# Designing a minibinder against DNA topoisomerase III

A lysine on an exposed strand stands out in this site on DNA topoisomerase III from Bacteroidota: the starting binder meets both its side chain and its backbone. The surrounding surface is rich in positive charge.

The target, possibly one domain of the enzyme: MKCPKCTSGSIIKGKNSYGCSEWKAGCDMRVPFEFMNKKLTHQQVKRLLEKKATTKLKGFVLEGEKVEGIVKLTNDFQLEFENKTKSQSPVPGKSGKPLCPKCKKGTLIKGKTAYGCSDWKSGCDFRYPFELIKSKANGRPLTKELVLQIISA

The starting design, an 85-residue helical minibinder: SMMTELEVLDAAVEIFADWLARRDNREDAEFAEQIRDDDDVHDAVANAFADEYDRDPERFRRVVEAGLRGDIDDEFMARLARLTR

Computed backbone of the complex, before any changes:
């Protein structure tokens, strides 16, 4: 992988970080293996170096809280974090899965024509058709956030 | 207004997970659940999709916007599945 700083070296895996092969010539380009308590994969580092930004990644820790965001490579070749953590969906479960709005015990599952409850075998008959969601969305794109707002209303 | 790249990619992952869950086999259903439950699995899928988005952003956006309307492009989803294997 070509070094983005000196362009003549390659980024190689070192003992404690990724670093430039031209370190003896003075290139100090480095990417840590772990950033904000998250271990970045080789593919995530590759994208960071090539595009100067990752995708939105989950599982970072900032001030003791789990956050998500984008790791960017600055013009000075330093890592910068852009926090993209959004407002919580209503009534998230322990695992972060949206809870069924009827029984509050099962989780929301997506069927062929409707959302339903994971606890259907235990008697929960929650069902929310996609057509009703489309109608209430009034032409807006059916993002996860909008769908959850509509279903929980 | 037009969806941002981040919104397109988030929607793409959800559409793909839903598509996997509707495939009638255990491996795809397990992968869909992993995408929803495991941050590292989700992030790896999102990274692969972002690379594909960069190859042809207009096409990727059209497929995702159509998918949000319920018009699923099965061939495109199968292509995405190959990228995540």
């Amino acid at each position: 992988m070509k070094c983005p700083k000196c362009t003549s070296g390659s980024i190689i895996k070192g003992k404690n970080s990724y670093g430039c092969s031209e370190w003896k010539a003075g290139c100090d380009m480095r990417v840590p293996f772990e950033f904000m308590n998250k271990k970045l994969t080789h593919q995530q580092v590759k994208r960071l170096l090539e595009k100067k930004a990752t995708t939105k990644l989950k599982g970072f820790v900032l001030e003791g809280e789990k956050v998500e965001g984008i790791v960017k490579l600055t013009n000075d070749f330093q890592l910068e974090f852009e926090n993209k953590t959004k407002s919580q969906s209503p009534v998230p479960g322990k695992s972060g899965k949206p809870l069924c709005p009827k029984c509050k015990k099962g989780t929301l599952i997506k069927g062929k024509t409707a959302y339903g409850c994971s606890d259907w075998k235990s008697g929960c008959d929650f069902r929310y058709p996609f057509e009703l969601i489309k109608s209430k969305a009034n032409g807006r794109p059916l993002t996860k956030e909008l769908v959850l707002q509509i279903i929980s209303a | 207004s037009m969806m941002t790249e981040l919104e397109v990619l988030d929607a793409a992952v959800e559409i793909f997970a839903d598509w996997l869950a509707r495939r009638d086999n255990r491996e795809d259903a397990e992968f869909a659940e992993q995408i929803r439950d495991d941050d590292d699995v989700h992030d790896a899928v999102a990274n692969a999709f972002a690379d594909e988005y960069d190859r042809d952003p207009e096409r990727f956006r059209r497929v995702v916007e159509a998918g949000l309307r319920g018009d699923i492009d099965d061939e495109f989803m199968a292509r995405l599945a190959r990228l995540t294997r």

Every structure here, and every gain, loss or tie, is estimated by computation rather than measured.

That lysine is target K58, and binder helix 3 lies against it, with D39, H42 and D43 in contact. Further along, binder D51 and D54 form salt bridges with target R47. Helix 1 reaches target K56, K110 and K144, while helix 4 meets target K134 and L142. Each round mutates the running best, initially the starting design.

## Round 1: A46N

A46N scores below the running best. Binder A46, in helix 3, only grazes target T55, whereas asparagine hydrogen-bonds to the backbone of target K56. The new bond may not repay the cost of fitting a larger, polar group here.

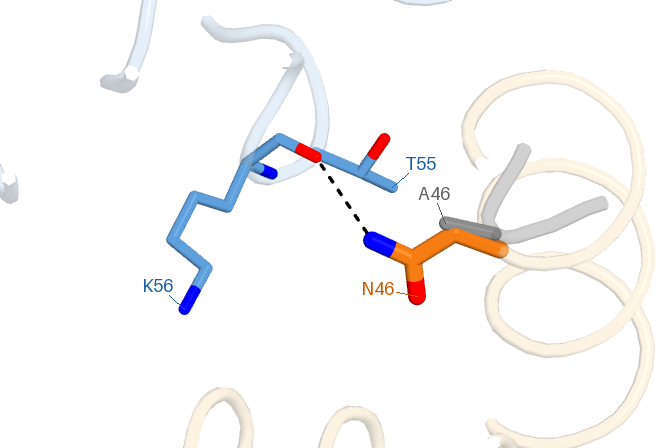
A46N beside target T55 and K56, with the old side chain gray, the new one orange and target residues blue. In every panel, a dashed line is a polar contact in that particular model; the description keeps to bonds found in a majority of the models.

## Round 2: H42D and D54E

Together, H42D and D54E score far below the running best. In helix 3, H42 originally rests on target K58, and D54 pairs with target R47 and K51. Acids look well suited to both places, yet the variant cannot be placed reliably, and neither mutation can be singled out.

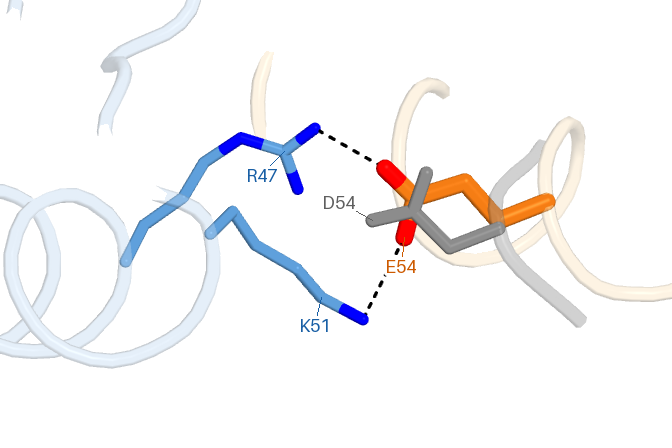
D54E with target R47 and K51.

## Round 3: D37N and D43E

This pair also scores far below the running best, with no dependable pose. D37N removes the helix 2 charge that pairs with target K97. D43E lengthens a helix 3 side chain that bridges to target K38, lies against target L57 and K58, and hydrogen-bonds to the K58 backbone. That arrangement may need aspartate's short reach, though either mutation could be responsible.

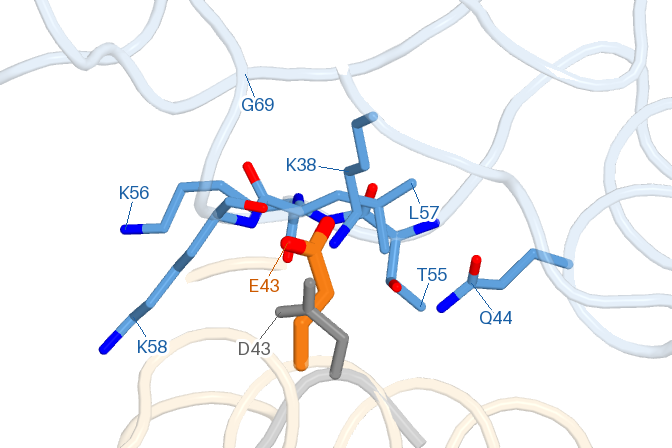
D43E laid onto the earlier design's pose, near target K38, L57 and K58.

## Round 4: M3H and E5K

With M3H and E5K, the design scores far below the running best. Binder M3, in the opening loop, brushes target P141, and E5, in helix 1, brushes target R47. The variant's placement is too uncertain to read contacts. Lysine near arginine could be repulsive, but that effect is not separated from M3H.

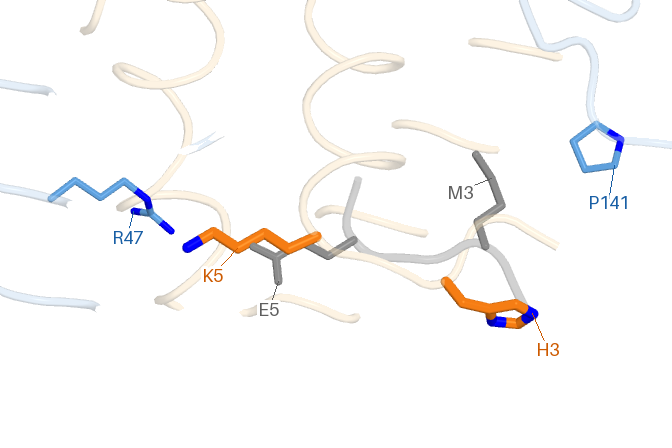
M3H and E5K laid onto the earlier design's pose, with target P141 and R47.

## Round 5: L68H

L68H scores about level with the running best and is not kept. The helix 4 leucine sits against target L142, while histidine makes no lasting contact. This hydrophobic pairing apparently contributes little.

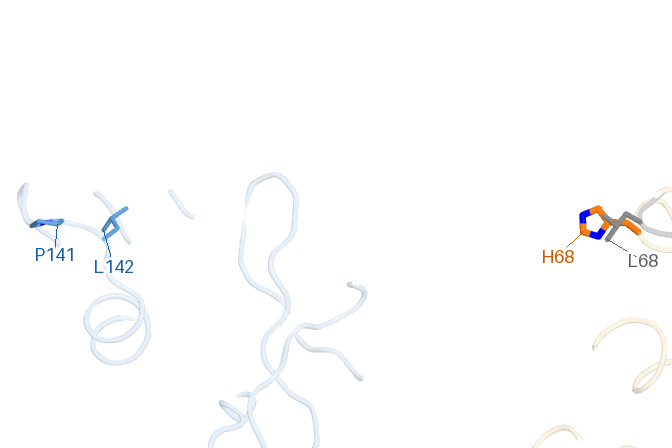
L68H beside target P141 and L142.

## Round 6: H42Y and N47E

H42Y with N47E scores above the running best, and both helix 3 mutations are carried forward. Where histidine covers target K58, tyrosine covers K56 as well, its broad ring suiting the hydrocarbon stems of lysines. Binder N47 only skims target Q43, Q44, R47 and T55, but glutamate lies against Q44 and hydrogen-bonds to it.

Elsewhere, binder E5 and D10 gain salt bridges to target R47 and K86 respectively, while binder D18 stops packing against target K110. The credit belongs to the pair.

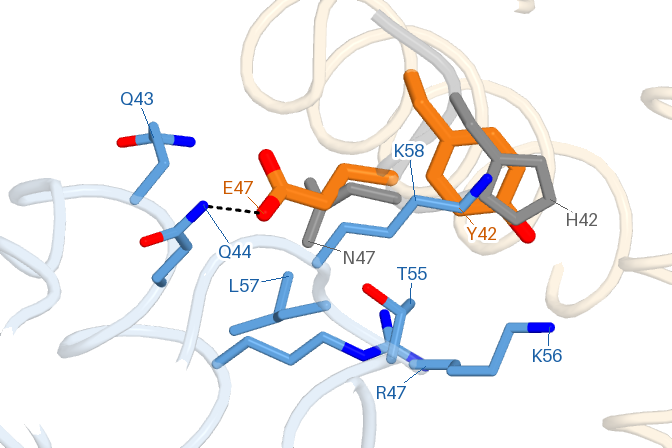
H42Y and N47E with target Q44, K56 and K58.

## Round 7: D39M and D40P

The combination of D39M and D40P scores far below the running best. Methionine keeps contact with target K58, G59 and K66 but cannot form aspartate's salt bridge to K66. Proline gives up the bridge to target K38 and may disturb the start of helix 3. Binder E14 and D18 also lose their bridges to target K144 and K110, so lost charge pairing is a plausible cause.

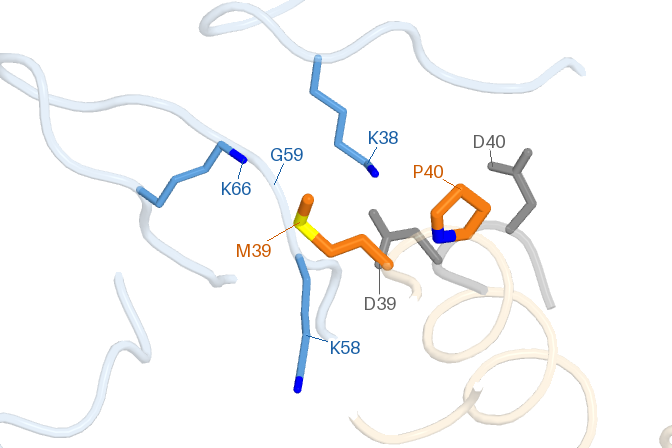
D39M and D40P with target K38, K58 and K66.

## Round 8: D43R

D43R alone scores far below the running best, and no trustworthy pose emerges. Aspartate pairs with target K38 and accepts a hydrogen bond from the target K58 backbone. Arginine is long, positive and a hydrogen-bond donor, so it probably fails in both roles.

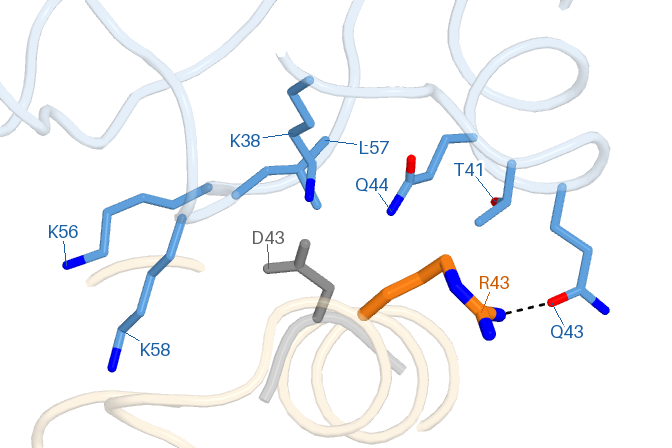
D43R among target K38, L57 and K58.

## Round 9: R69Y

R69Y scores below the running best. In helix 4, a hydrogen bond from the binder backbone to target K134 gives way to tyrosine packing on target K134 and L142. Binder G67 gains a backbone hydrogen bond to target K110, but binder D18 loses its salt bridge there. The exchange appears unfavorable.

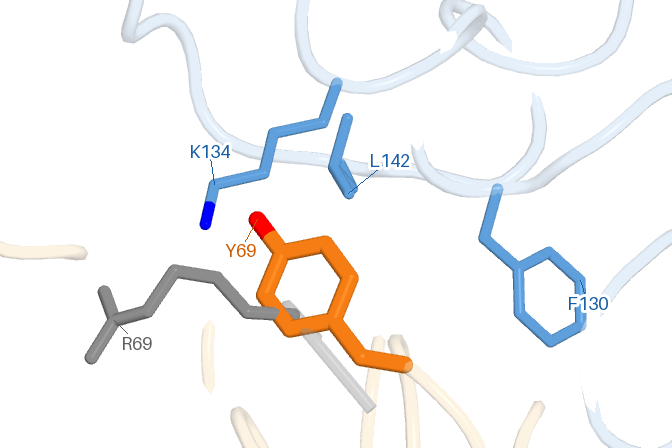
R69Y with target F130, K134 and L142.

## Round 10: L6N and Y42D

L6N plus Y42D scores far below the running best. In helix 1, L6 nestles against target K56, I70 and K84; asparagine keeps I70 and hydrogen-bonds to the K56 backbone. D42 bridges to target K58 but loses the ring's contact with K56. Salt bridges to target K86 and K110 also disappear. The new polar contacts seem poor substitutes for nonpolar cover, although the mutations are not separated.

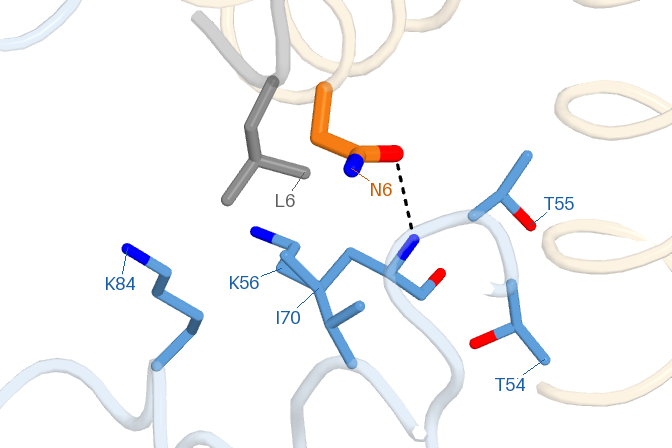
L6N with target K56, I70 and K84.

## Round 11: D10S and E47D

These mutations together score far below the running best. Binder D10, in helix 1, trades salt bridges with target K56 and K86 for a hydrogen bond to K56. The shorter D47 hydrogen-bonds to target Q44 and T55 but no longer packs on Q44. Binder E14 loses its bridge to target K144. Lost charge pairing, shorter reach or both could matter.

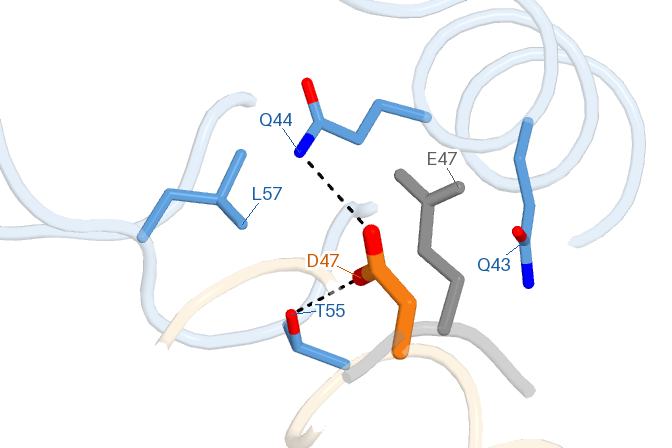
E47D with target Q44 and T55.

## Round 12: F49L

F49L scores above the running best and is carried forward. Neither side chain at this helix 3 position steadily touches the target, and binder D10 even loses its bridge to target K86. The contacts do not explain the gain; a change in the binder's own packing is one possibility.

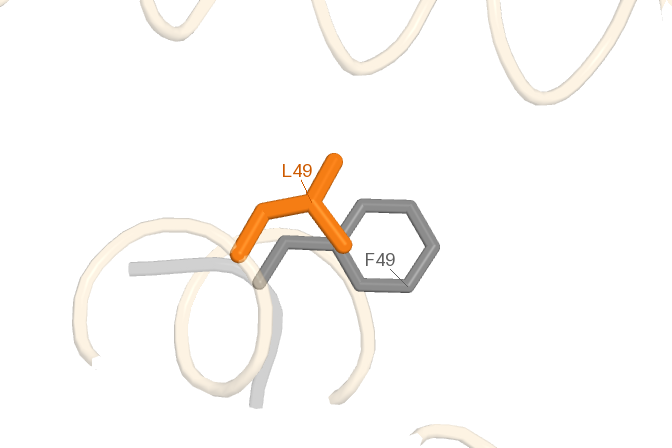
F49L, with no target residue close enough to draw.

## Round 13: D39H and E47H

The double histidine variant scores far below the running best. H39 touches target K58 and G59 but forfeits the salt bridge to target K66. H47 leans on target Q43 and R47 instead of hydrogen-bonding to Q44, and binder L68 leaves target L142. Removing two acids from this positive surface probably hurts.

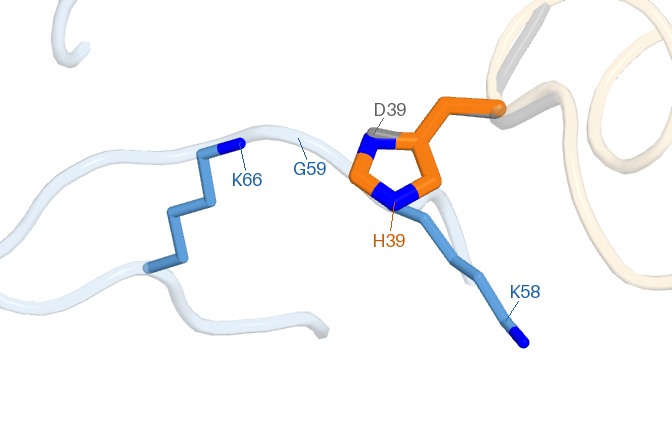
D39H with target K58, G59 and K66.

## Round 14: Q34R

Q34R roughly ties the running best and is left behind. This helix 2 position has no stable target contact before or after, which may be why an added positive charge is tolerated.

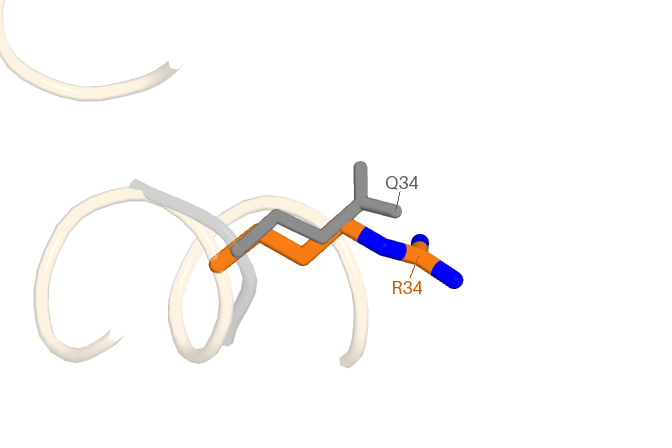
Q34R, with no target residue near enough to show.

## Round 15: A17V and A46S

Paired, A17V and A46S score below the running best. Position 17, in helix 1, makes no steady target contact with either side chain. S46 replaces alanine's light touch on target T55 with hydrogen bonds to T55 and the K56 backbone, while binder L6 loses target K84. Again, extra hydrogen bonds bring no net gain.

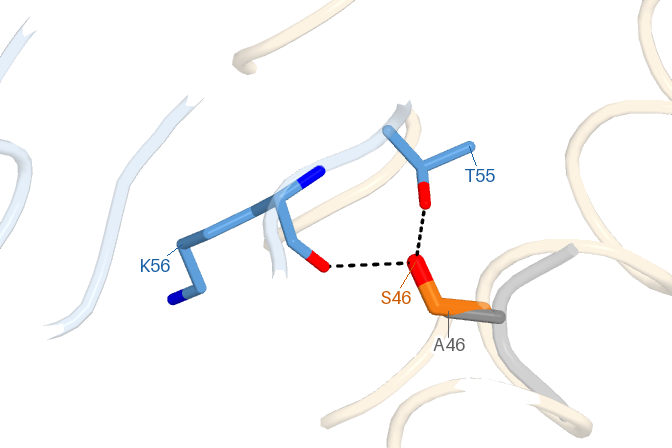
A46S with target T55 and K56.

## Round 16: A50G

A50G scores below the running best. Both residues only graze target R47 and T55, and binder L68 slips off target L142, a loss tolerated in round 5. A likelier cause is that flexible glycine destabilizes helix 3.

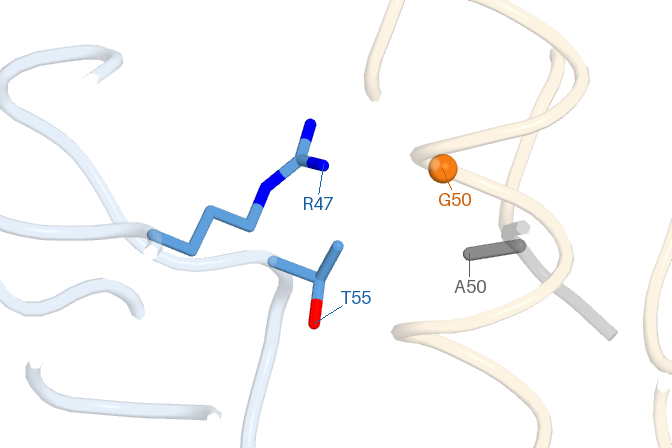
A50G near target R47 and T55.

## Round 17: A46Q and D54E

A46Q with D54E scores below the running best. Glutamine presses on target T55, which alanine only brushes, and E54 keeps aspartate's bridges to target R47 and K51. The pose shifts, and binder L68 loses target L142. Either longer side chain could be displacing the binder.

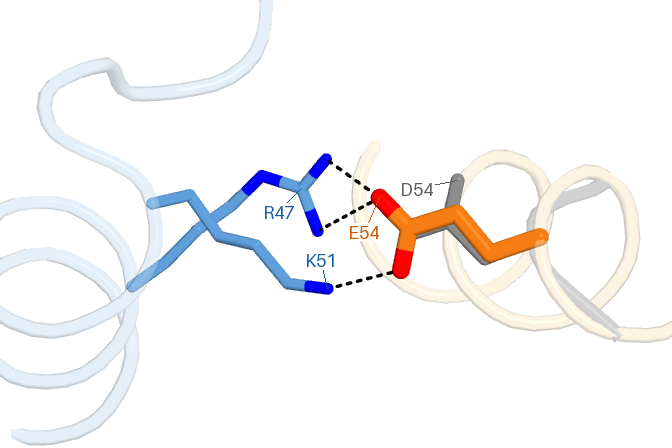
D54E with target R47 and K51, the old binder laid onto the new pose.

## Round 18: A46S

On its own, A46S scores below the running best, so the drop in round 15 need not involve A17V. Serine now only skims target T55 and K56, and binder L6 again loses target K84. With asparagine, glutamine and serine all appearing in lower-scoring variants, this spot seems to prefer something small and nonpolar.

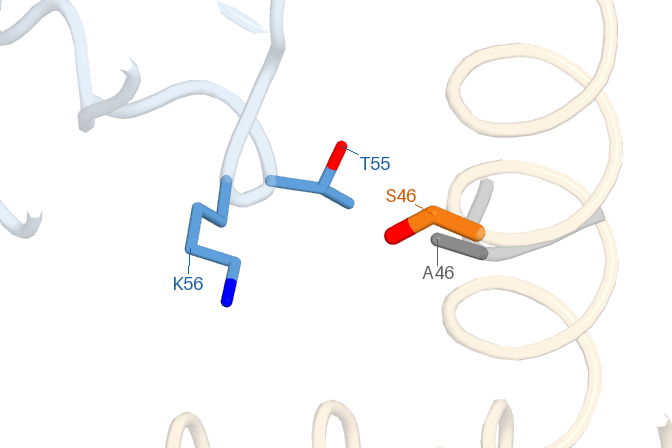
A46S beside target T55 and K56.

## The final design

The best design overall comes from round 12 and carries H42Y, N47E and F49L. It scores far above the start, and its predicted interface is confident.

Its sequence: SMMTELEVLDAAVEIFADWLARRDNREDAEFAEQIRDDDDVYDAVAEALADEYDRDPERFRRVVEAGLRGDIDDEFMARLARLTR

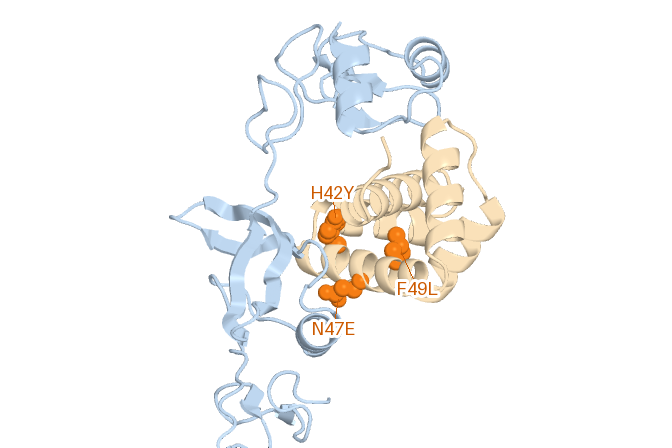
The final complex, with the target pale blue, the binder pale orange and side chains that differ from the start as orange spheres.

## What this target wants from a binder

The predictions favor an acidic helix 3 against the target's positive surface. The clearest case is binder D43, meeting target K38 and the K58 backbone. Binder D39 pairs with target K66, D51 with R47, and D54 with R47 and K51. Helix 1 adds E5, D10, E14 and D18, facing target R47, K56, K144 and K110 respectively, though these acids are not tested singly.

Among the charges, the predictions favor nonpolar cover: binder L6 on target I70 and K84, and Y42 across target K56 and K58. That tyrosine gains in company with binder E47, which reaches target Q44. Alanine suits binder positions 46 and 50, and leucine is preferred to phenylalanine at 49, for reasons the contacts leave open.

The predictions disfavor arginine at binder position 43, larger polar groups at 46, glycine at 50 and tyrosine at 69, as well as combinations that strip acids from the interface. A new hydrogen bond or salt bridge does not by itself mean tighter predicted binding, so weigh each against the contacts it displaces.